Swapping residues in a minibinder against Treponema TfoX

The target is competence protein TfoX from an unclassified Treponema, possibly just one domain of it: MTSVRDLANIGSVVAAELESVGIETAEELRALGSVRAGIVLKANHFHVCASKLYGLEGAIRGVRWHDIPEDERRRLRRELEGFGGDSQG

The starting binder is a 75-residue minibinder: NELEELARELESGEIKSPEEFRAALRRFYEAVKRGAGVSKREARKILTKFMIRFAEFLGDEEMARIRRLIRRLLN

Co-folded model of the target and the binder:
């Protein structure tokens, strides 16, 4: 069982945010996925920028977020903004 | 408290479908409305653990309901 604090791509600030909303382990983060974890963070009044979203996904995949293909990063942004918040308003 | 007791009952029960998960969300919603004796922050944390436990049932409809619940009652 691995704490989110121990994941690559997750700094101490983001780790504290995840813990505060109840996402404490790598397995828990992986169960939700980066987009749903981002939705939970936003619902708890934390700002979720693109780099934070990519960091969550990188941590889940076990890669540097920079190594995530750009088209996949774009899709993650769209999912976070679109379904979660309706990008058209 | 009532929300923690509800969470334990739902975890010990057998949620096996998105429909059963949505029914559990409705019970959660009603417990929060009755003033379950916990802070909004604690209720959001309980909800998050519930989402994690039953993540396989979280489709678009379930997520939309969770967002509305948070916006209306836990914001």
């Amino acid at each position: 069982m691995t704490s989110v604090r121990d994941l690559a791509n997750i700094g101490s600030v983001v780790a504290a945010e995840l813990e505060s909303v109840g996402i404490e382990t790598a397995e828990e983060l992986r169960a939700l996925g980066s987009v749903r974890a981002g939705i939970v963070l936003k619902a708890n009044h934390f700002h979720v920028c693109a780099s934070k979203l990519y960091g969550l996904e990188g941590a889940i995949r076990g890669v540097r977020w920079h190594d995530i293909p750009e088209d996949e990063r774009r899709r993650l942004r769209r999912e976070l903004e679109g379904f979660g918040g309706d990008s058209q308003g | 408290n009532e929300l923690e007791e509800l969470a334990r009952e739902l975890e010990s029960g057998e949620i096996k479908s998105p429909e059963e998960f949505r029914a559990a969300l409705r019970r959660f919603y009603e417990a929060v409305k009755r003033g379950a004796g916990v802070s909004k922050r604690e209720a959001r944390k309980i909800l998050t653990k519930f989402m994690i436990r039953f993540a396989e049932f979280l489709g678009d409809e379930e997520m939309a309901r969770i967002r509305r619940l948070i916006r209306r009652l836990l914001n």

The site on the target has an acidic edge at Glu24 and Glu28, beside the accessible backbone of Val21 and Gly22. A largely nonpolar surface runs through Leu32, Ile39, Val40 and Ala43, bordered by Arg36, Asn44, His45 and a loop carrying Phe83. The binder meets it mainly with helices 3 and 4 and the loop between them.

All structures and outcomes here are computed predictions, and none has been checked by experiment. Each design is made from the best one so far, called the reference, and compared with it. Swaps always refer to binder residues.

1. I52R and N75I go into the starting binder, where Ile52 rests against target Ile23, Glu28 and Leu32, and the terminal Asn75 hydrogen-bonds to target His45. The predicted change in binding is a large decrease. No reliable complex emerges. Arginine might seem a good partner for target Glu28, but its charge probably sits badly against the nonpolar neighbours.

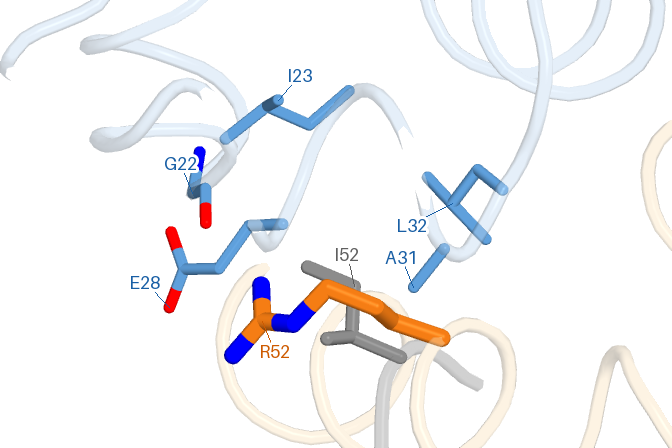
I52R overlaid on the earlier design's pose, with the old side chain in gray, the new one in orange and target residues including Ile23, Glu28 and Leu32 in blue. Throughout, dashed lines are the polar contacts of just the one model drawn; the discussion ignores those that don't recur across predictions.

2. G35N and A64L change a loop residue and a helix 4 residue, neither in steady contact with the target. In this variant, the binder's predicted hold is stronger, so it becomes the reference and both swaps carry forward. Leu64 reaches target Phe83 while Asn35 stays out of contact, and helix 3 gains packing on target Glu28 but loses some on Ala31 and Asn44. Covering the aromatic ring is the likeliest benefit, although neither swap is tested alone.

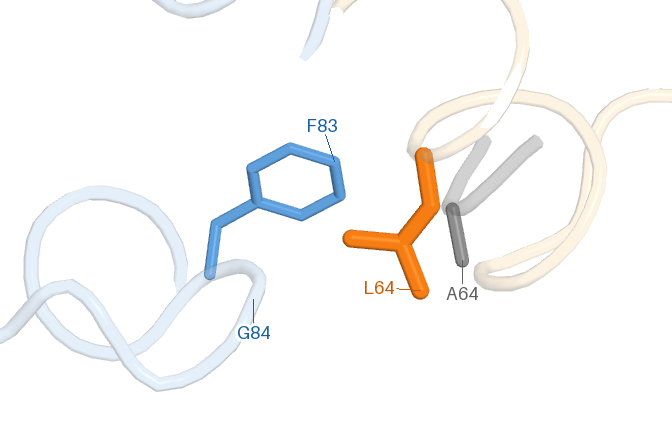
A64L beside target Phe83 and Gly84.

3. R67Y and R71S replace two helix 4 arginines. In the reference, Arg67 lies against target Phe83, and Arg71 only grazes target Lys42 and Ala43. Interaction with the target is predicted to be strongly disfavoured. Tyr67 moves onto target Val40 and Ala43, and both new residues hydrogen-bond to target Asn44. The binder shifts, and Lys49 loses its bond to the target's Gly22 backbone, so the new contacts seem to come at the expense of helix 3's fit.

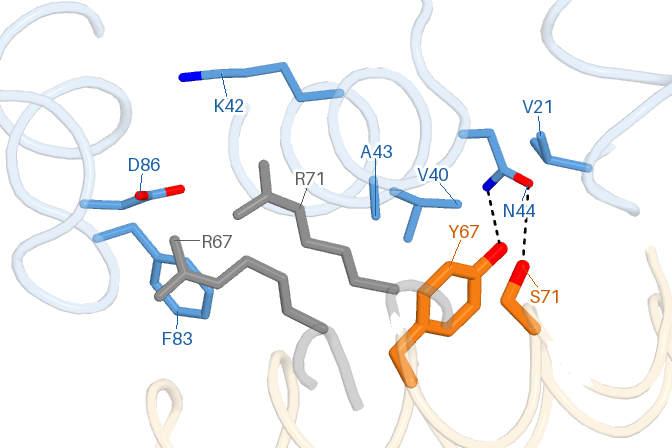
R67Y and R71S with target Val40, Lys42, Ala43, Asn44 and Phe83.

4. R44T and L58E alter Arg44, which hydrogen-bonds to target Asn44, and Leu58, which leans on target Arg36 and bonds to it through its own backbone. This mutant is expected to bind far less avidly than the reference. Its placement is too uncertain to read contacts from. Threonine may be too short to replace arginine, and any attraction between Glu58 and target Arg36 appears insufficient to rescue the pair.

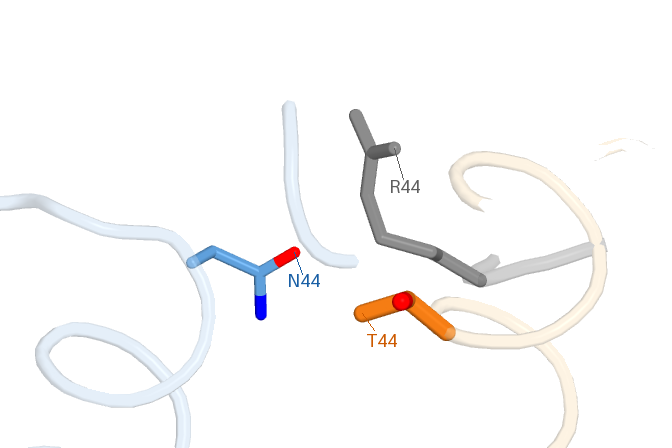
R44T next to target Asn44.

5. K45Y and L64Y put tyrosines where Lys45 touches target Ser20 and Gly22 and Leu64 touches target Phe83. Predicted affinity is essentially unaltered, and the reference stays. Tyr45 spreads over target Ser20, Val21 and Gly22 and hydrogen-bonds to Glu24, while Tyr64 has no lasting contact. A gain at one position may offset a loss at the other, or both may matter little.

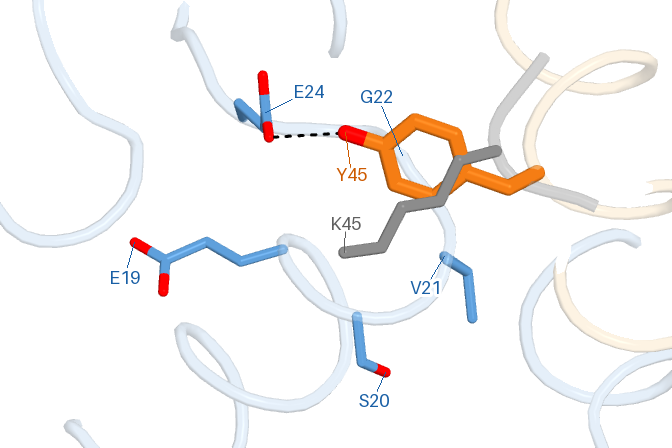
K45Y with target Ser20, Val21, Gly22 and Glu24.

6. K49L and R67N each remove a positive charge. Lys49 forms salt bridges with target Glu24 and Glu28 and bonds to the Gly22 backbone, while Arg67 rests on target Phe83. Modelling suggests that the pair greatly loosens binding. It yields no dependable pose, but leucine can make none of lysine's polar interactions, and asparagine probably lacks the reach of Arg67.

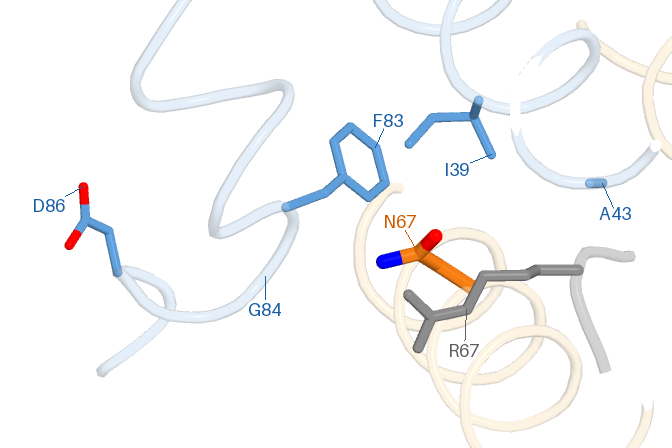
R67N with target Ile39, Ala43, Phe83 and Gly84.

7. K49Q and M63Q place glutamine at Lys49, on the target's acidic edge, and at Met63, which nestles among target Arg36, Ile39 and Phe83. Computed binding shows a large decrease. The binder finds no convincing position. Glutamine can hydrogen-bond but cannot form a salt bridge, and at position 63 it would bring a polar amide into mostly greasy surroundings.

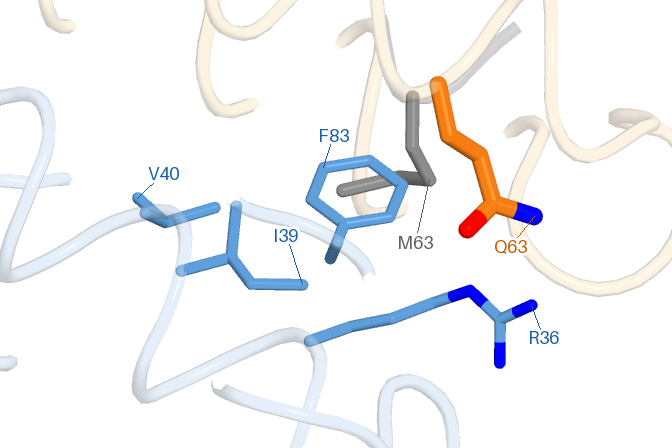
M63Q among target Arg36, Ile39, Val40 and Phe83.

8. K45Q and K49Q neutralize two helix 3 lysines, the first lying on target Ser20 and Gly22, the second pairing with target Glu24 and Glu28. The modelled hold on the target is much weaker. No trustworthy complex forms even with Met63 intact, which strengthens the inference that this edge of the site needs a positive partner.

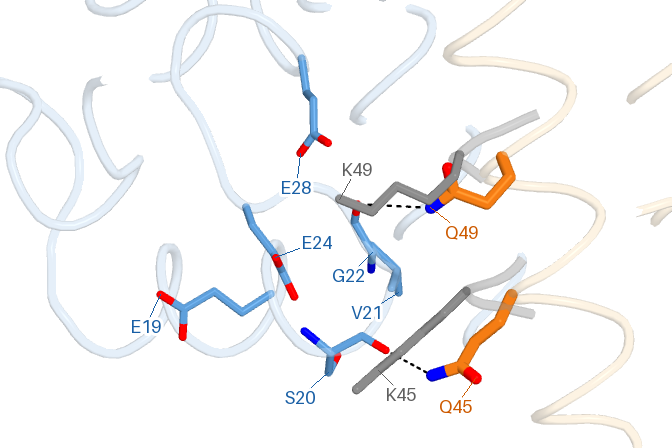
K45Q and K49Q with target Ser20, Gly22, Glu24 and Glu28.

9. M63Y and N75L change Met63, set against target Arg36, Ile39 and Phe83, and Asn75, which bonds to target His45 and the Ala43 backbone. Interaction is computed to be heavily disfavoured. Tyr63 touches target Ile39, Phe83 and Gly84 but not Arg36, and Leu75 meets target His45 without hydrogen bonding. Binder Met51 also loses target Leu32, and binder Arg67 loses Phe83, suggesting that a rigid ring fits less easily here than flexible methionine.

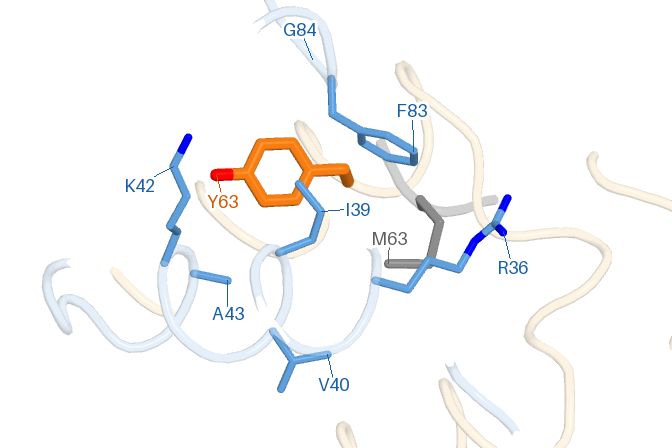
M63Y with target Arg36, Ile39, Phe83 and Gly84.

10. R44Q and I70W act on Arg44, the hydrogen-bond partner of target Asn44, and Ile70, which sits on target Ala43. The mutant is predicted to bind less avidly than the reference. Yet Gln44 keeps the bond and adds packing, and Trp70 covers target Ile39, Val40 and Ala43. Binder Ala55 does lose its backbone bond to target Arg36, but otherwise the contacts do not explain the drop.

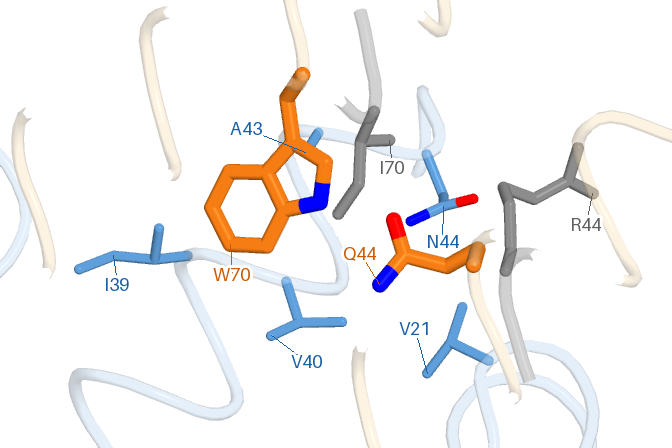
R44Q and I70W with target Val21, Ile39, Val40, Ala43 and Asn44.

11. K45P and N75L replace Lys45, which contacts target Ser20 and Gly22, and Asn75, which bonds to target Ala43 and His45. Predicted affinity is badly compromised. Pro45 makes no steady contact and Leu75 only brushes the target. Binder Lys49 loses its bond to target Gly22, and binder Leu64 leaves target Phe83. Proline lacks the backbone NH used in helical hydrogen bonds and may distort helix 3.

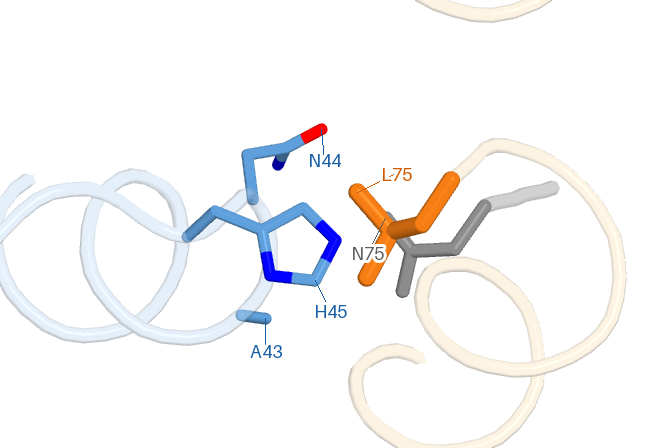
N75L near target Ala43, Asn44 and His45.

12. M63N and R71P both fall in helix 4, where Met63 contacts target Arg36, Ile39 and Phe83, and Arg71 skims target Lys42 and Ala43. The modelled complex suggests much looser binding. Asn63 keeps only target Phe83, Pro71 has no lasting contact, and Leu64 comes off that same ring. A short polar side chain probably underfills methionine's space, while proline may disturb the helix.

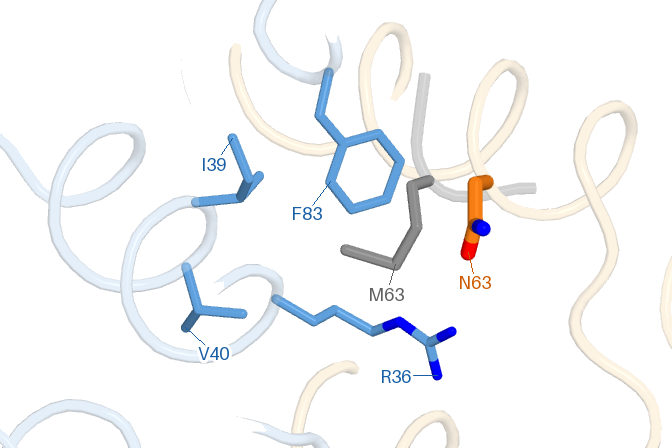
M63N with target Arg36, Ile39, Val40 and Phe83.

13. T48I is paired with M63E. Thr48 fits against target Val21 and Gly22 and hydrogen-bonds to the Val21 backbone, while Met63 lies among target Arg36, Ile39 and Phe83. The prediction is a steep decrease in binding, with no well-defined complex. Isoleucine lacks threonine's hydroxyl, and glutamate would put a charge against nonpolar surface, so either swap could be responsible.

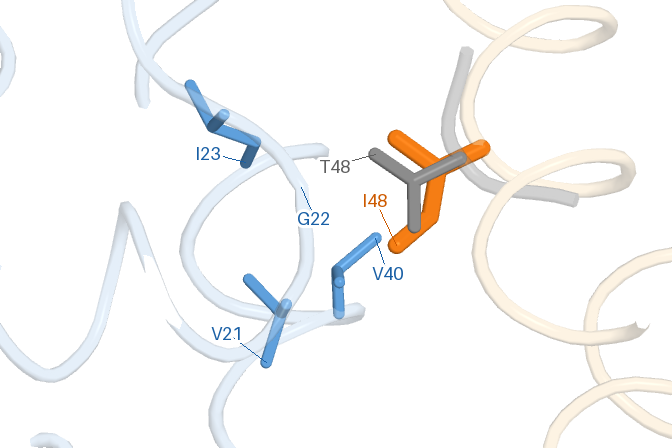
T48I with target Val21, Gly22, Ile23 and Val40.

14. I52K and N75S change Ile52, which lies on target Glu28 and Leu32, and Asn75, the partner of target Ala43 and His45. The binder's predicted hold is far weaker, and it cannot be placed reliably. As with arginine in design 1, a nearby glutamate seems not to repay the loss of compact hydrophobic packing, though both designs also change position 75.

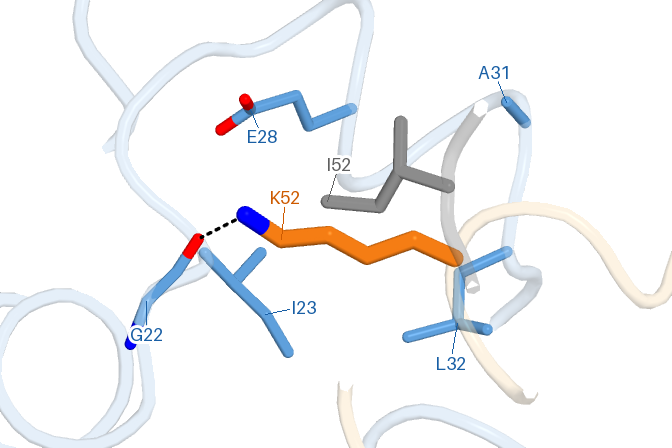
I52K with target Ile23, Glu28, Ala31 and Leu32.

15. R44H and L58A shorten Arg44, which bonds to target Asn44, and Leu58, which sits against target Arg36. Interaction is expected to be strongly disfavoured. With no credible pose to inspect, the reasons are tentative: histidine may miss the hydrogen-bond geometry that arginine and glutamine manage, and alanine may be too small to support the binder's loop.

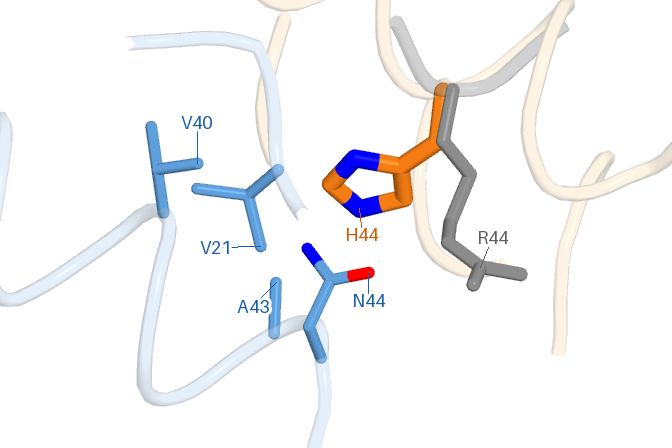
R44H with target Val21, Val40, Ala43 and Asn44.

16. D60L and N75T replace Asp60, which just reaches target Phe83, and Asn75, bonded to target Ala43 and His45. This mutant is predicted to bind about as well as the reference, so neither swap is kept. Leu60 settles on target Phe83, while binder Arg67 trades packing on that residue for a bond to its backbone. Thr75 preserves the bond to target His45. The changes look like a roughly even exchange.

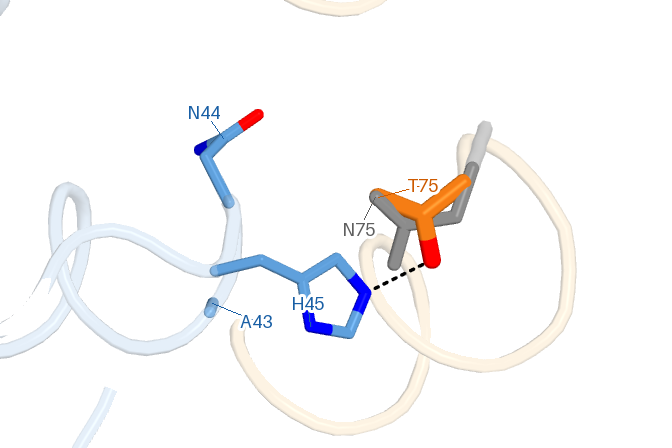
N75T near target Ala43, Asn44 and His45.

17. T48M and R71W bring large hydrophobic side chains to Thr48, which bonds to the target's Val21 backbone, and Arg71, in light contact with target Lys42 and Ala43. Computed affinity is severely compromised, and the binding pose is uncertain. Like isoleucine in design 13, methionine is bigger than threonine and has no hydroxyl, which may be the shared problem. Trp71 could also contribute.

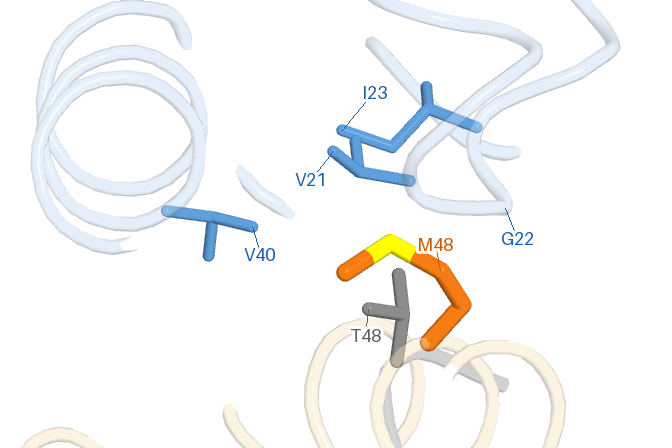
T48M overlaid on the earlier design's pose, with target Val21, Gly22, Ile23 and Val40.

18. M51F and L58V change Met51, which rests on target Leu32 and Val40, and Leu58, which meets target Arg36 through both packing and a backbone bond. The modelled complex suggests tighter binding, and this design becomes the reference with both swaps kept. Phe51 retains methionine's partners and adds target Arg36, while Val58 gives up packing there but keeps the backbone bond. The ring plausibly fills the nonpolar centre better, with valine leaving it room, but their effects cannot be separated.

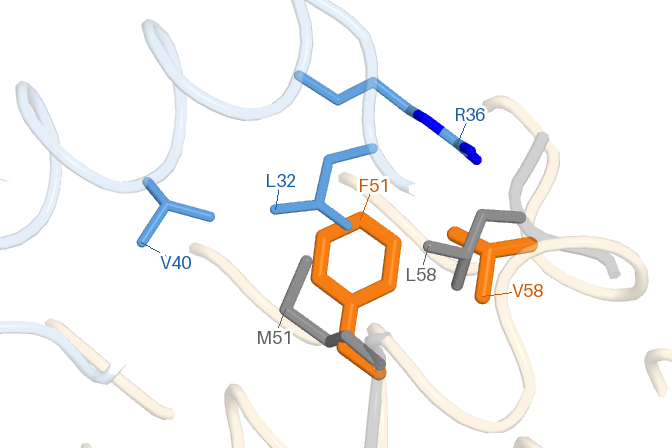
M51F and L58V with target Leu32, Arg36 and Val40.

19. E9L and N75Q alter Glu9 in helix 1 and Asn75, neither of which steadily touches the target in the new reference. Predicted binding decreases, so the swaps are dropped. Neither new residue makes a lasting contact. Binder Leu64 and Arg67 come away from target Phe83 as binder Asp60 moves onto it, but the contacts do not show why these swaps would cause that.

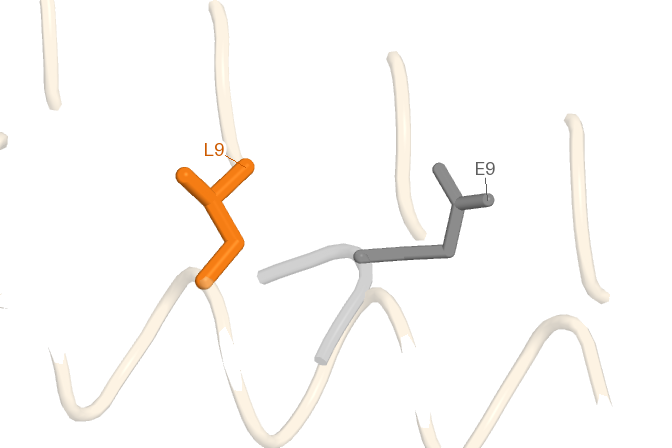
E9L with the old binder overlaid on the new pose and no target residue near enough to draw.

The best overall is design 18, which carries G35N, M51F, L58V and A64L. Its interface is modelled with confidence, and it is predicted to bind far better than the starting binder: NELEELARELESGEIKSPEEFRAALRRFYEAVKRNAGVSKREARKILTKFFIRFAEFVGDEEMLRIRRLIRRLLN

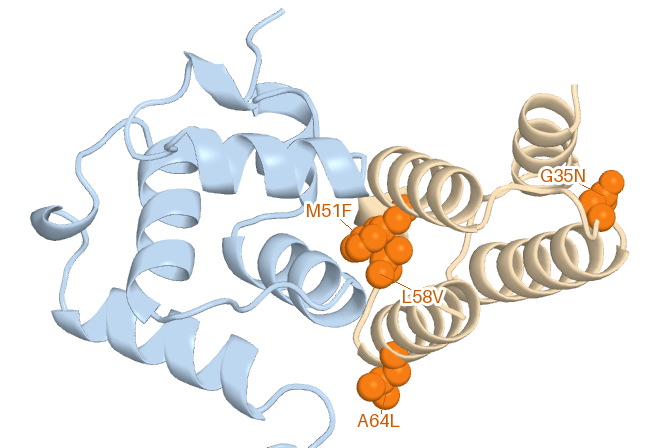
The whole final complex, with the target in pale blue, the binder in pale orange and side chains that differ from the start as orange spheres.

Because the swaps come in pairs, what this target wants at any single position is an inference. On binder helix 3, the predictions favour a hydrophobic centre with well-placed polar groups beside it. Phe51 and Ile52 cover the surface around target Leu32, and the ring extends to target Arg36 and Val40. The small hydroxyl-bearing Thr48 bonds to the target backbone, Lys49 supplies positive charge to target Glu24 and Glu28, and the long Arg44 reaches target Asn44. Binder position 45 appears to accept tyrosine as well as lysine.

In the binder's connecting loop, the predictions favour valine or leucine at 58, with the backbone there and at Ala55 bonding to target Arg36. On helix 4, they favour flexible, nonpolar Met63 against target Arg36, Ile39 and Phe83, with binder Leu64 and Arg67 also gathered around that ring and Ile70 on target Ala43. Asparagine or threonine suits the binder's last position, though Asn75 has no steady contact in the final complex.

The predictions argue against charge at binder position 52, a neutral residue at 49, larger nonpolar residues at 48, polar or aromatic replacements at 63, shorter side chains at 44, replacing Arg67, and proline in either contact helix. They also give little reward for extra contacts alone, since designs that add some while losing established backbone hydrogen bonds fare no better, and often worse.